Mutating a minibinder against a Kineococcus oxidoreductase

The target is a PPOX class F420-dependent oxidoreductase from Kineococcus. Its site is a mostly helical, largely hydrophobic surface with several arginines and a few neighbouring loop residues.

Target sequence: MTTSPSAQDLLAATSYVLLTTFRKDGRAVPTPIWVAPMDGRMVAYTGADSGKVKRIRRDGRVLLAPCTARGKPLGDSVEGRATLLAPEDVPAVRAAVAAKYGLVYRLFAVGQRLAGLVGRGHADDASAALELRVGASGAA

Starting binder, 68 residues: DFEDLMVRAFLKGAREGMTEEELIPAAIRLARDYEEKNGIKPSEERLRMQADMIRMVVKNFIRYLENQ

Computed backbone of the complex, before any changes:
Amino acid sequence: MTTSPSAQDLLAATSYVLLTTFRKDGRAVPTPIWVAPMDGRMVAYTGADSGKVKRIRRDGRVLLAPCTARGKPLGDSVEGRATLLAPEDVPAVRAAVAAKYGLVYRLFAVGQRLAGLVGRGHADDASAALELRVGASGAA
Amino acid sequence: DFEDLMVRAFLKGAREGMTEEELIPAAIRLARDYEEKNGIKPSEERLRMQADMIRMVVKNFIRYLENQ
Repeated sequence: MTTSPSAQDLLAATSYVLLTTFRKDGRAVPTPIWVAPMDGRMVAYTGADSGKVKRIRRDGRVLLAPCTARGKPLGDSVEGRATLLAPEDVPAVRAAVAAKYGLVYRLFAVGQRLAGLVGRGHADDASAALELRVGASGAA
Repeated sequence: DFEDLMVRAFLKGAREGMTEEELIPAAIRLARDYEEKNGIKPSEERLRMQADMIRMVVKNFIRYLENQ
């Protein structure tokens, strides 16, 4: 018995997702992110003090679209919801992202080490984990 | 390990005066050699993403060296 993949399944499998969050005044802020499937969910790993995390804490409404590494949309946006996960969930989400991206993730880490060695001074950033769900919150 | 291998290769390339145009293909080949030796099976999409990441890493590294 075959089933068609859901919009969420397709987004979780794509290389980059354009995550659009919203400022207090309603202005959209699109950013490309890495996402990974985890136990039937779609999760993301990002900096804890990033603007997107601050916006999500206030308003979990988001738009999601497949995109290029530079954030150019490759398809239509769909409505979704982002939820900030507890700090203790970060290691599992990081592992899911690392499993999906493999050597790409390790090459990113090489870049961070090189930046530190040439005096950029990039320190350990606090990390945050997000769950992303396709679908608008209920409309009555 | 992979990260040490790549970092040492980039530092060696810098000491030898390698350009961005020389470093990128060398780094791509080195990452491919690592995958082959370690039984990591590639896909076209993953290889493309690796090359894109290598280009970004090399570009940033060369810019930092030029700004010293």

The binder's first helix lies against target residues from Leu103 to Leu114, and its second touches Leu103. Its third runs along the site from target Ser15 and Tyr16 to Val118 and Arg120. All structures and binding effects here are model predictions, so experiments might show something different. Every mutation is in the binder, and each variant is made from the running best and compared with it.

1. Is there any binding benefit from F61D? Prediction: None, it is a liability. In the binder's third helix, Phe61 rests against target Leu114 and Val118. Aspartate gives up those contacts for a salt bridge with target Arg120. Although binder Val7 and Gln68 gain some packing, the charge pair seems a poor substitute for a ring on this hydrophobic patch. The starting design remains the running best.

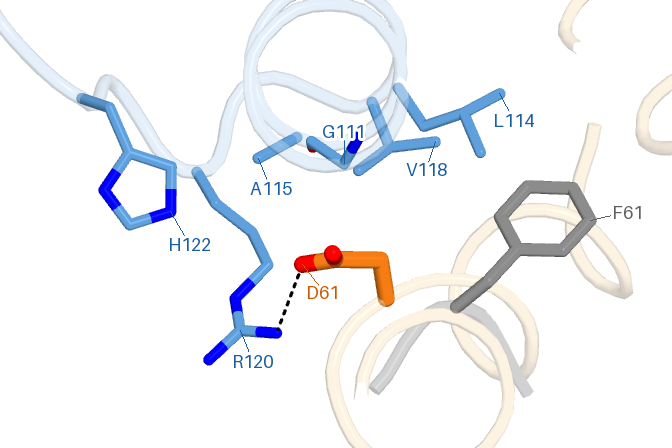
F61D, with the old side chain in gray, the new one in orange, and target residues including Leu114, Val118 and Arg120 in blue. Dashes in these pictures mark polar contacts in a single prediction; only those that persist from model to model count as bonds in the text.

2. Is E3M bad news for binding? Prediction: No, it is good news. Glu3, in the binder's first helix, touches target Val110 and forms a salt bridge with Arg106. Methionine leaves Arg106 and lies against target Ala109, Val110 and Arg113, suggesting that nonpolar packing can more than repay the lost charge pair here. This variant becomes the running best.

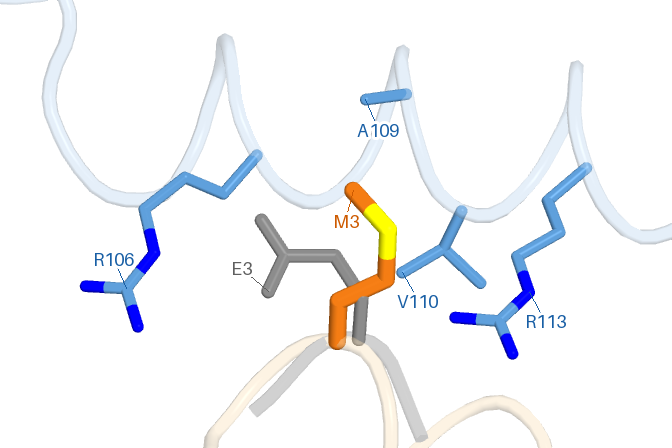
E3M beside target Arg106, Ala109, Val110 and Arg113.

3. What binding outcome is expected from F2Y, L65A and N67Y together? Prediction: Binding is likely to be greatly impaired. Binder Phe2 sits against target Leu103, Arg106 and Leu107. At the binder's other end, Leu65 grazes target Val118, while binder Asn67 has no lasting contact. The variant cannot be placed reliably on the target, so its new contacts are unknown and no single mutation can be blamed. None is kept.

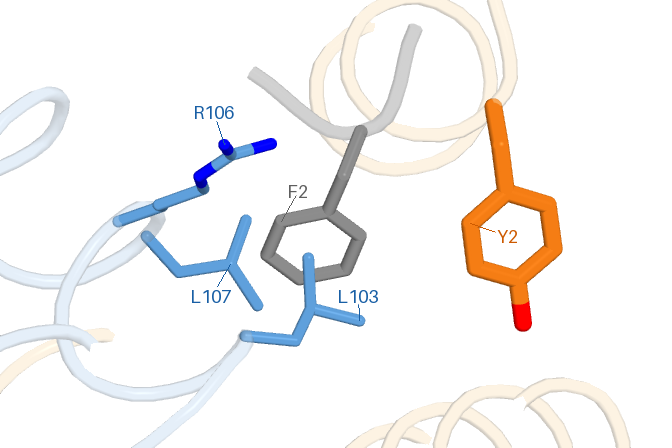
F2Y beside target Leu103, Arg106 and Leu107.

4. Can Q50M be regarded as beneficial for engaging the target? Prediction: No, it is inconsequential. Gln50, in the binder's third helix, meets target Leu103, Val104 and Leu107, whereas methionine keeps only the leucines. Elsewhere, binder Val7 gains target Val110, and binder Ile40 gains target Leu103. The gains and the loss may cancel, and Gln50 stays.

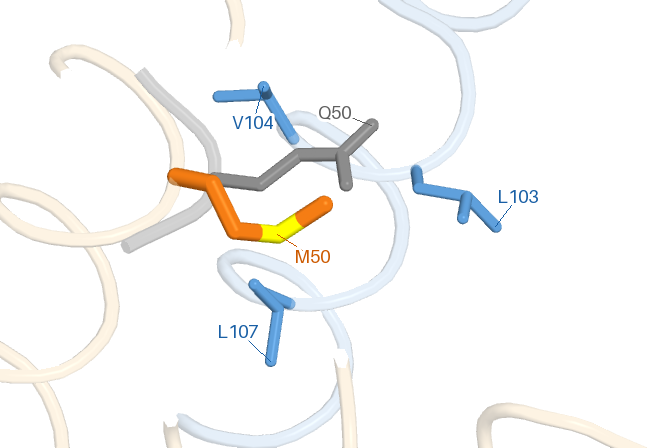
Q50M with target Leu103, Val104 and Leu107.

5. Does M6F bring any binding benefit? Prediction: None, it counts against the design. Met6, in the binder's first helix, contacts target Val110. Phenylalanine also reaches target Leu107, but binder Phe10 loses its own contact with Val110. The rigid ring may crowd its neighbour a helical turn away, so an added contact need not be a net gain. Met6 stays.

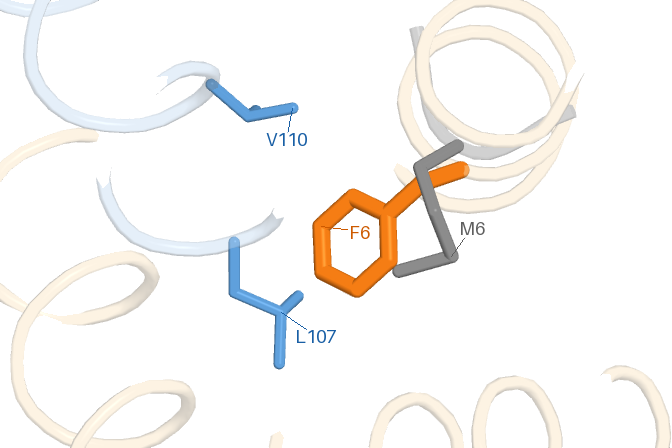
M6F with target Leu107 and Val110.

6. Are F10M, L11F and Y64V together bad news for binding? Prediction: No, neither good nor bad. In the binder's first helix, Met10 keeps the old ring's contact with target Leu114 but loses Val110, while binder Phe11 extends beyond Leu114 to target Leu117 and Val118. In the third helix, binder Val64 keeps target Val118 but gives up Ala115 and Arg120. The wider reach at position 11 may offset these losses. The running best is unchanged.

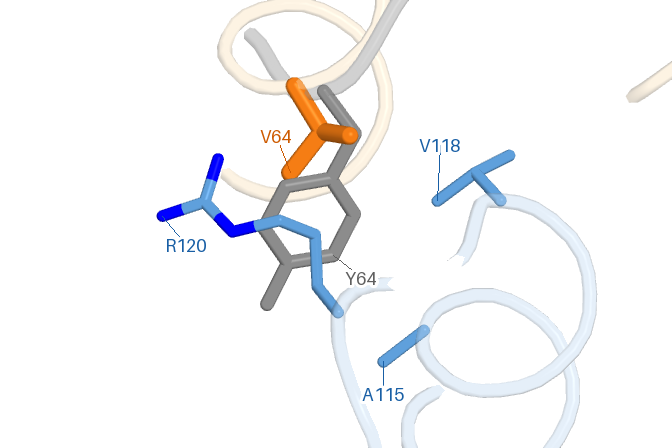
Y64V beside target Ala115, Val118 and Arg120.

7. How is binding expected to change with L11I, V57S and Q68A? Prediction: It is likely to be much weaker. Binder position 11 trades packing against target Leu114 for a glancing touch on Leu117. Binder Val57 covers target Gly111, whereas serine only brushes it and Leu107. The binder's last residue loses its hydrogen bond to the target Val118 backbone, and binder Phe10 loses target Val110. These losses probably add up, though their shares cannot be separated. The variant is dropped.

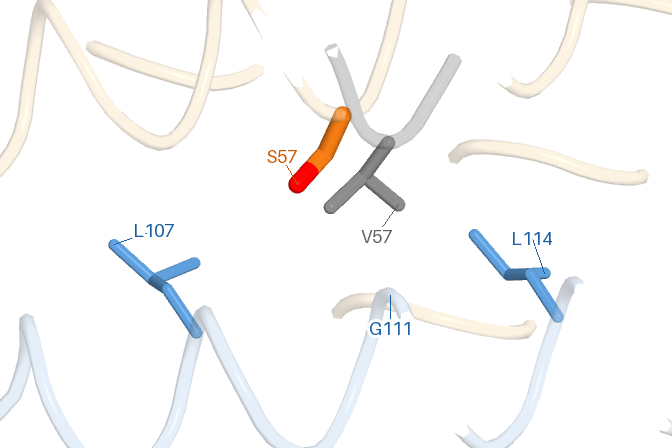
V57S with target Leu107, Gly111 and Leu114.

8. Can F10K, L65E and Q68R be considered beneficial for binding? Prediction: No, they are highly detrimental. Binder Phe10 covers target Val110 and Leu114, while binder Leu65 and Gln68 sit by target Val118. All the replacements put charge near nonpolar side chains, which is a plausible cost, but the variant has no dependable bound structure in which to check this. The running best stands.

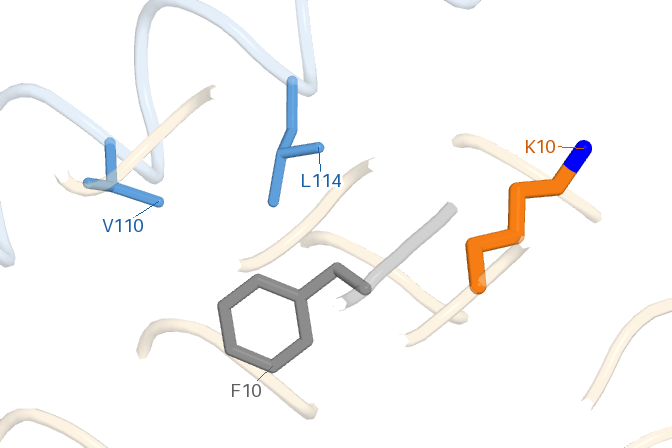
F10K, laid onto the earlier design's pose, with target Val110 and Leu114.

9. Is there any binding benefit from D4G, R46Q and L65G? Prediction: None, the set is a liability. Binder Asp4 forms a salt bridge with target Arg113 that glycine cannot make. Binder Arg46 hydrogen-bonds to the backbone of target Lys100 and Tyr101 and leans on Tyr101 and Val104, while glutamine merely skims Val104. Binder position 65 loses its faint touch on target Val118. Lost polar contacts could explain the result, as could glycine's tendency to loosen helices. None is carried forward.

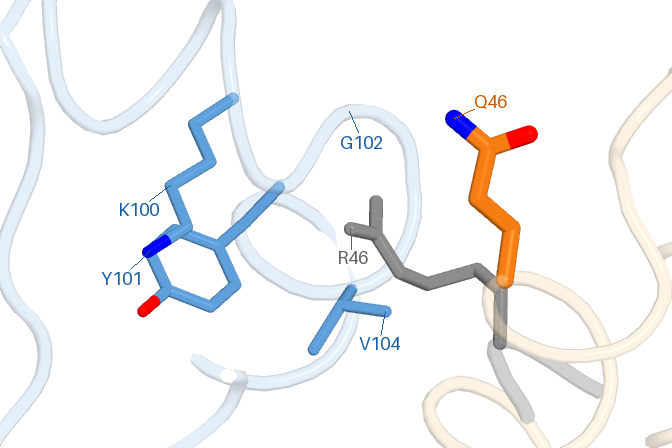
R46Q beside target Lys100, Tyr101, Gly102 and Val104.

10. Is I54H bad news for binding? Prediction: Yes, very bad news. Ile54, in the binder's third helix, presses against target Leu107. Histidine still touches that leucine, although binder Gln50 no longer does. This small shift hardly explains so large an effect, but burying a polar ring in a hydrophobic spot may be costly. Ile54 stays.

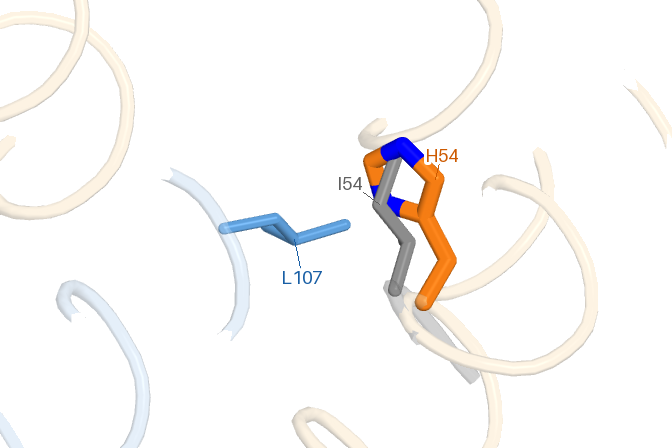
I54H next to target Leu107.

11. What binding outcome is expected from M53V? Prediction: Binding is likely impaired relative to the running best. Met53, in the binder's third helix, reaches target Trp34, Val104, Leu107 and Phe108, and the shorter valine misses Val104. Binder Met56 picks up target Phe108, but binder Arg46 loses its packing against target Tyr101. A long, flexible side chain seems to fill this space better than a short, branched one, and Met53 is retained.

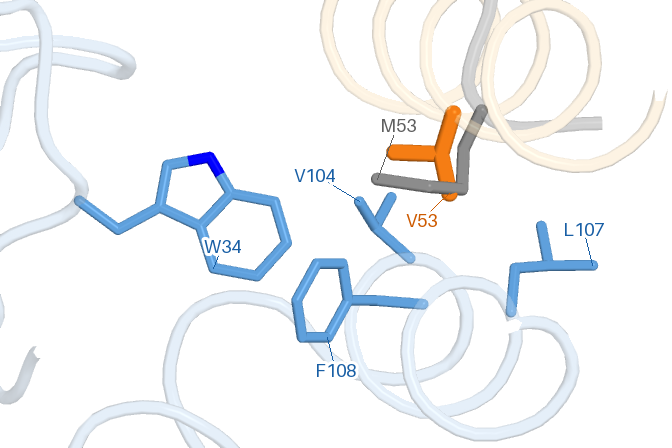
M53V among target Trp34, Val104, Leu107 and Phe108.

12. Can F2I, F10Y and L65P be regarded as beneficial for engaging the target? Prediction: No, they are severely detrimental. The first-helix mutations alter the rings that meet the target around Leu107 and Leu114. Proline, placed where the binder lightly touches target Val118, could distort the end of the third helix. No trustworthy complex emerges, so the cause remains open and the variant is set aside.

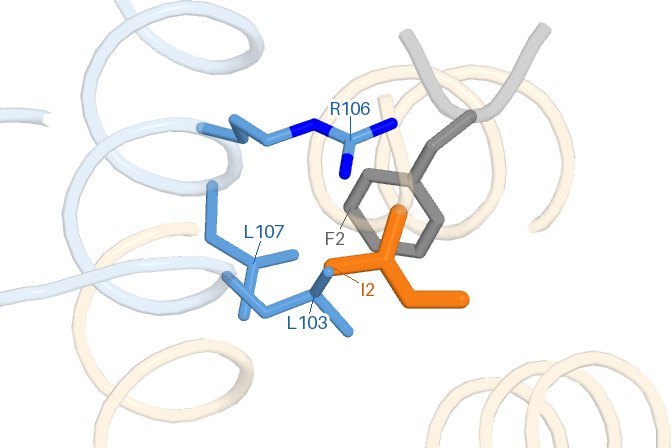
F2I, laid onto the earlier design's pose, with target Leu103, Arg106 and Leu107.

13. Does F61Y offer any binding benefit? Prediction: None, it is a drawback. Tyrosine keeps the phenylalanine's contact with target Leu114 but loses Val118. Farther away, binder Arg46 loses its hydrogen bond to the target Lys100 backbone and its packing against Tyr101. Together with F61D, this suggests that position 61 prefers a wholly nonpolar side chain. Phe61 stays.

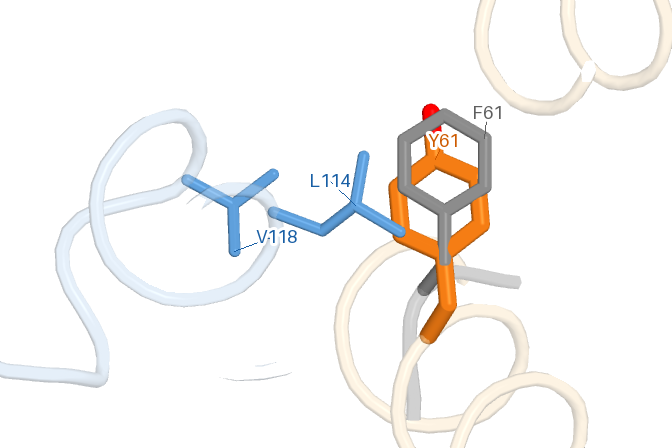
F61Y beside target Leu114 and Val118.

14. Are M3R, Y34M and Y64F bad news for binding? Prediction: Yes, and by a wide margin. Binder Met3 lies against target Ala109, Val110 and Arg113, where a positive charge might be repelled. Tyr34, in the binder's second helix, touches target Leu103 and makes a hydrogen bond to Arg106 that methionine is unlikely to replace. Binder Tyr64 loses its hydroxyl near target Arg120. These remain possible causes only, since the variant's placement is uncertain. It is not kept.

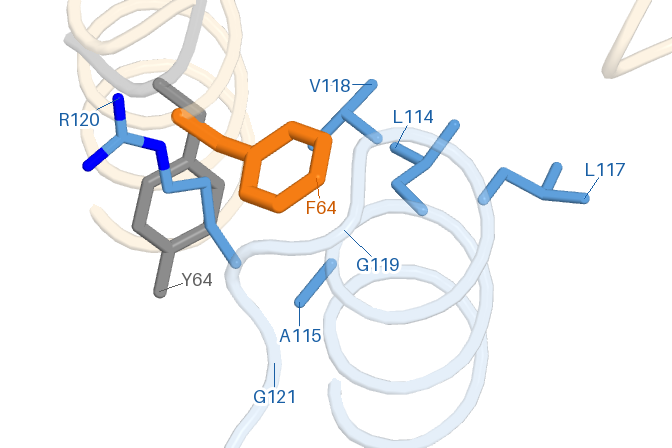
Y64F, laid onto the earlier design's pose, with target residues including Ala115, Val118 and Arg120.

15. How is binding expected to change with M3E, V7I and E35M? Prediction: It is likely improved. Binder Glu3 returns to its salt bridge with target Arg106. Binder Val7 touches only target Arg113, whereas the larger isoleucine also reaches Val110 and Leu114. In the binder's second helix, Met35 meets target Leu103 as glutamate does, but without a charge beside the leucine. Since E3M helps on its own, the gain plausibly comes from positions 7 and 35, though neither is tested alone. This variant becomes the running best.

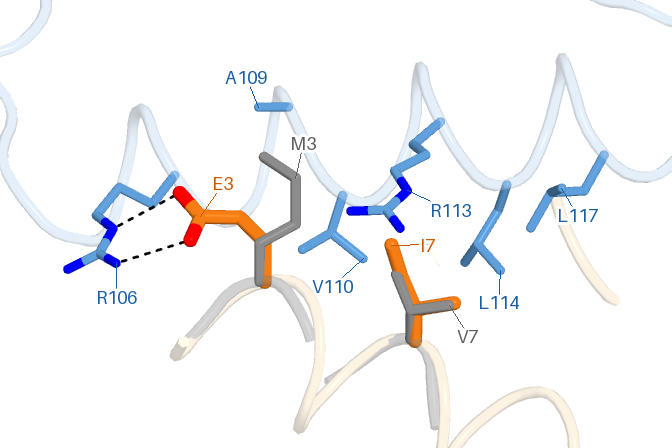
M3E and V7I with target residues including Arg106, Val110, Arg113 and Leu114.

16. Can E3R, E45K and Y64W be considered beneficial for binding? Prediction: No, they are strongly detrimental. The charge reversals affect binder Glu3, which pairs with target Arg106, and binder Glu45, which hydrogen-bonds to target Ser15. Tryptophan adds bulk where binder Tyr64 fits against target Ala115, Val118 and Arg120. Repulsion or crowding may be responsible, but there is no reliable bound structure to tell them apart. The running best is unchanged.

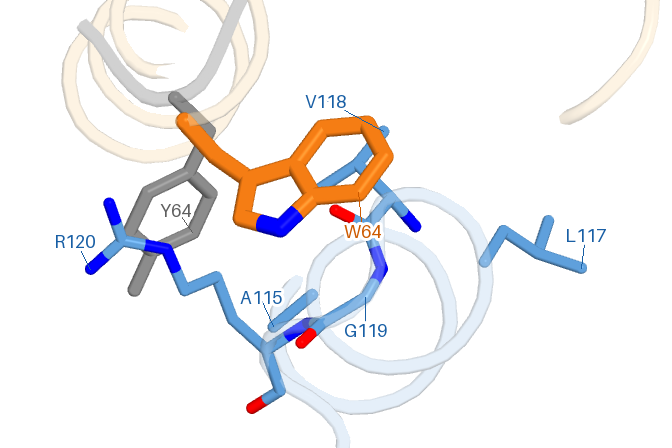
Y64W, laid onto the earlier design's pose, with target residues including Ala115, Val118 and Arg120.

The best design overall is variant 15. With Glu3 restored, it differs from the start only by V7I and E35M, and that pair improves predicted binding.

Final sequence: DFEDLMIRAFLKGAREGMTEEELIPAAIRLARDYMEKNGIKPSEERLRMQADMIRMVVKNFIRYLENQ

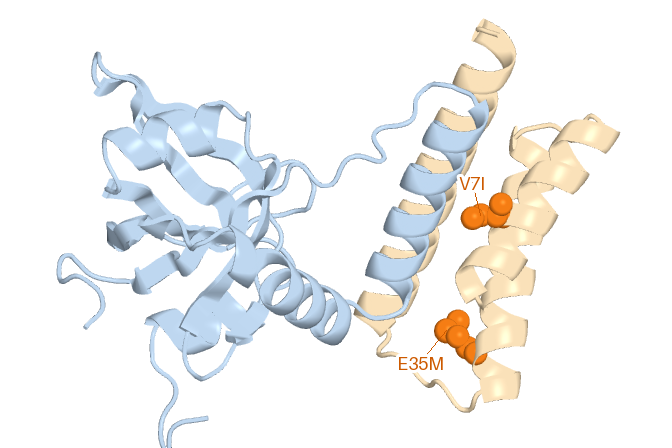
The final complex, with the target in pale blue, the binder in pale orange, and the V7I and E35M side chains as orange spheres.

The predictions favor a binder that covers the target's hydrophobic stretch from Leu103 to Val118 with well-fitted nonpolar side chains. The clearest evidence is in the binder's third helix: long, flexible Met53 by target Trp34 and Phe108, aliphatic Ile54 on target Leu107, and nonpolar Phe61 on target Leu114. Binder Met6 is preferred over a bulkier ring. Binder Ile7 and Met35 are favored as a pair, while binder Phe2, Phe10, Tyr34, Val57 and Tyr64 extend the packing, though their individual worth is untested.

Around this core, the modelled binder pairs Glu3 and Asp4 with target arginines and makes hydrogen bonds through Glu45, Arg46 and Gln68. Binder position 3 also does well with methionine, and position 50 accepts glutamine or methionine. The predictions disfavor polar groups at binder positions 54 and 61, valine at 53 and phenylalanine at 6. More tentatively, because the mutations come in groups, they argue against positive charge at positions 3, 10 and 45, serine at 57, and glycine or proline within the helices.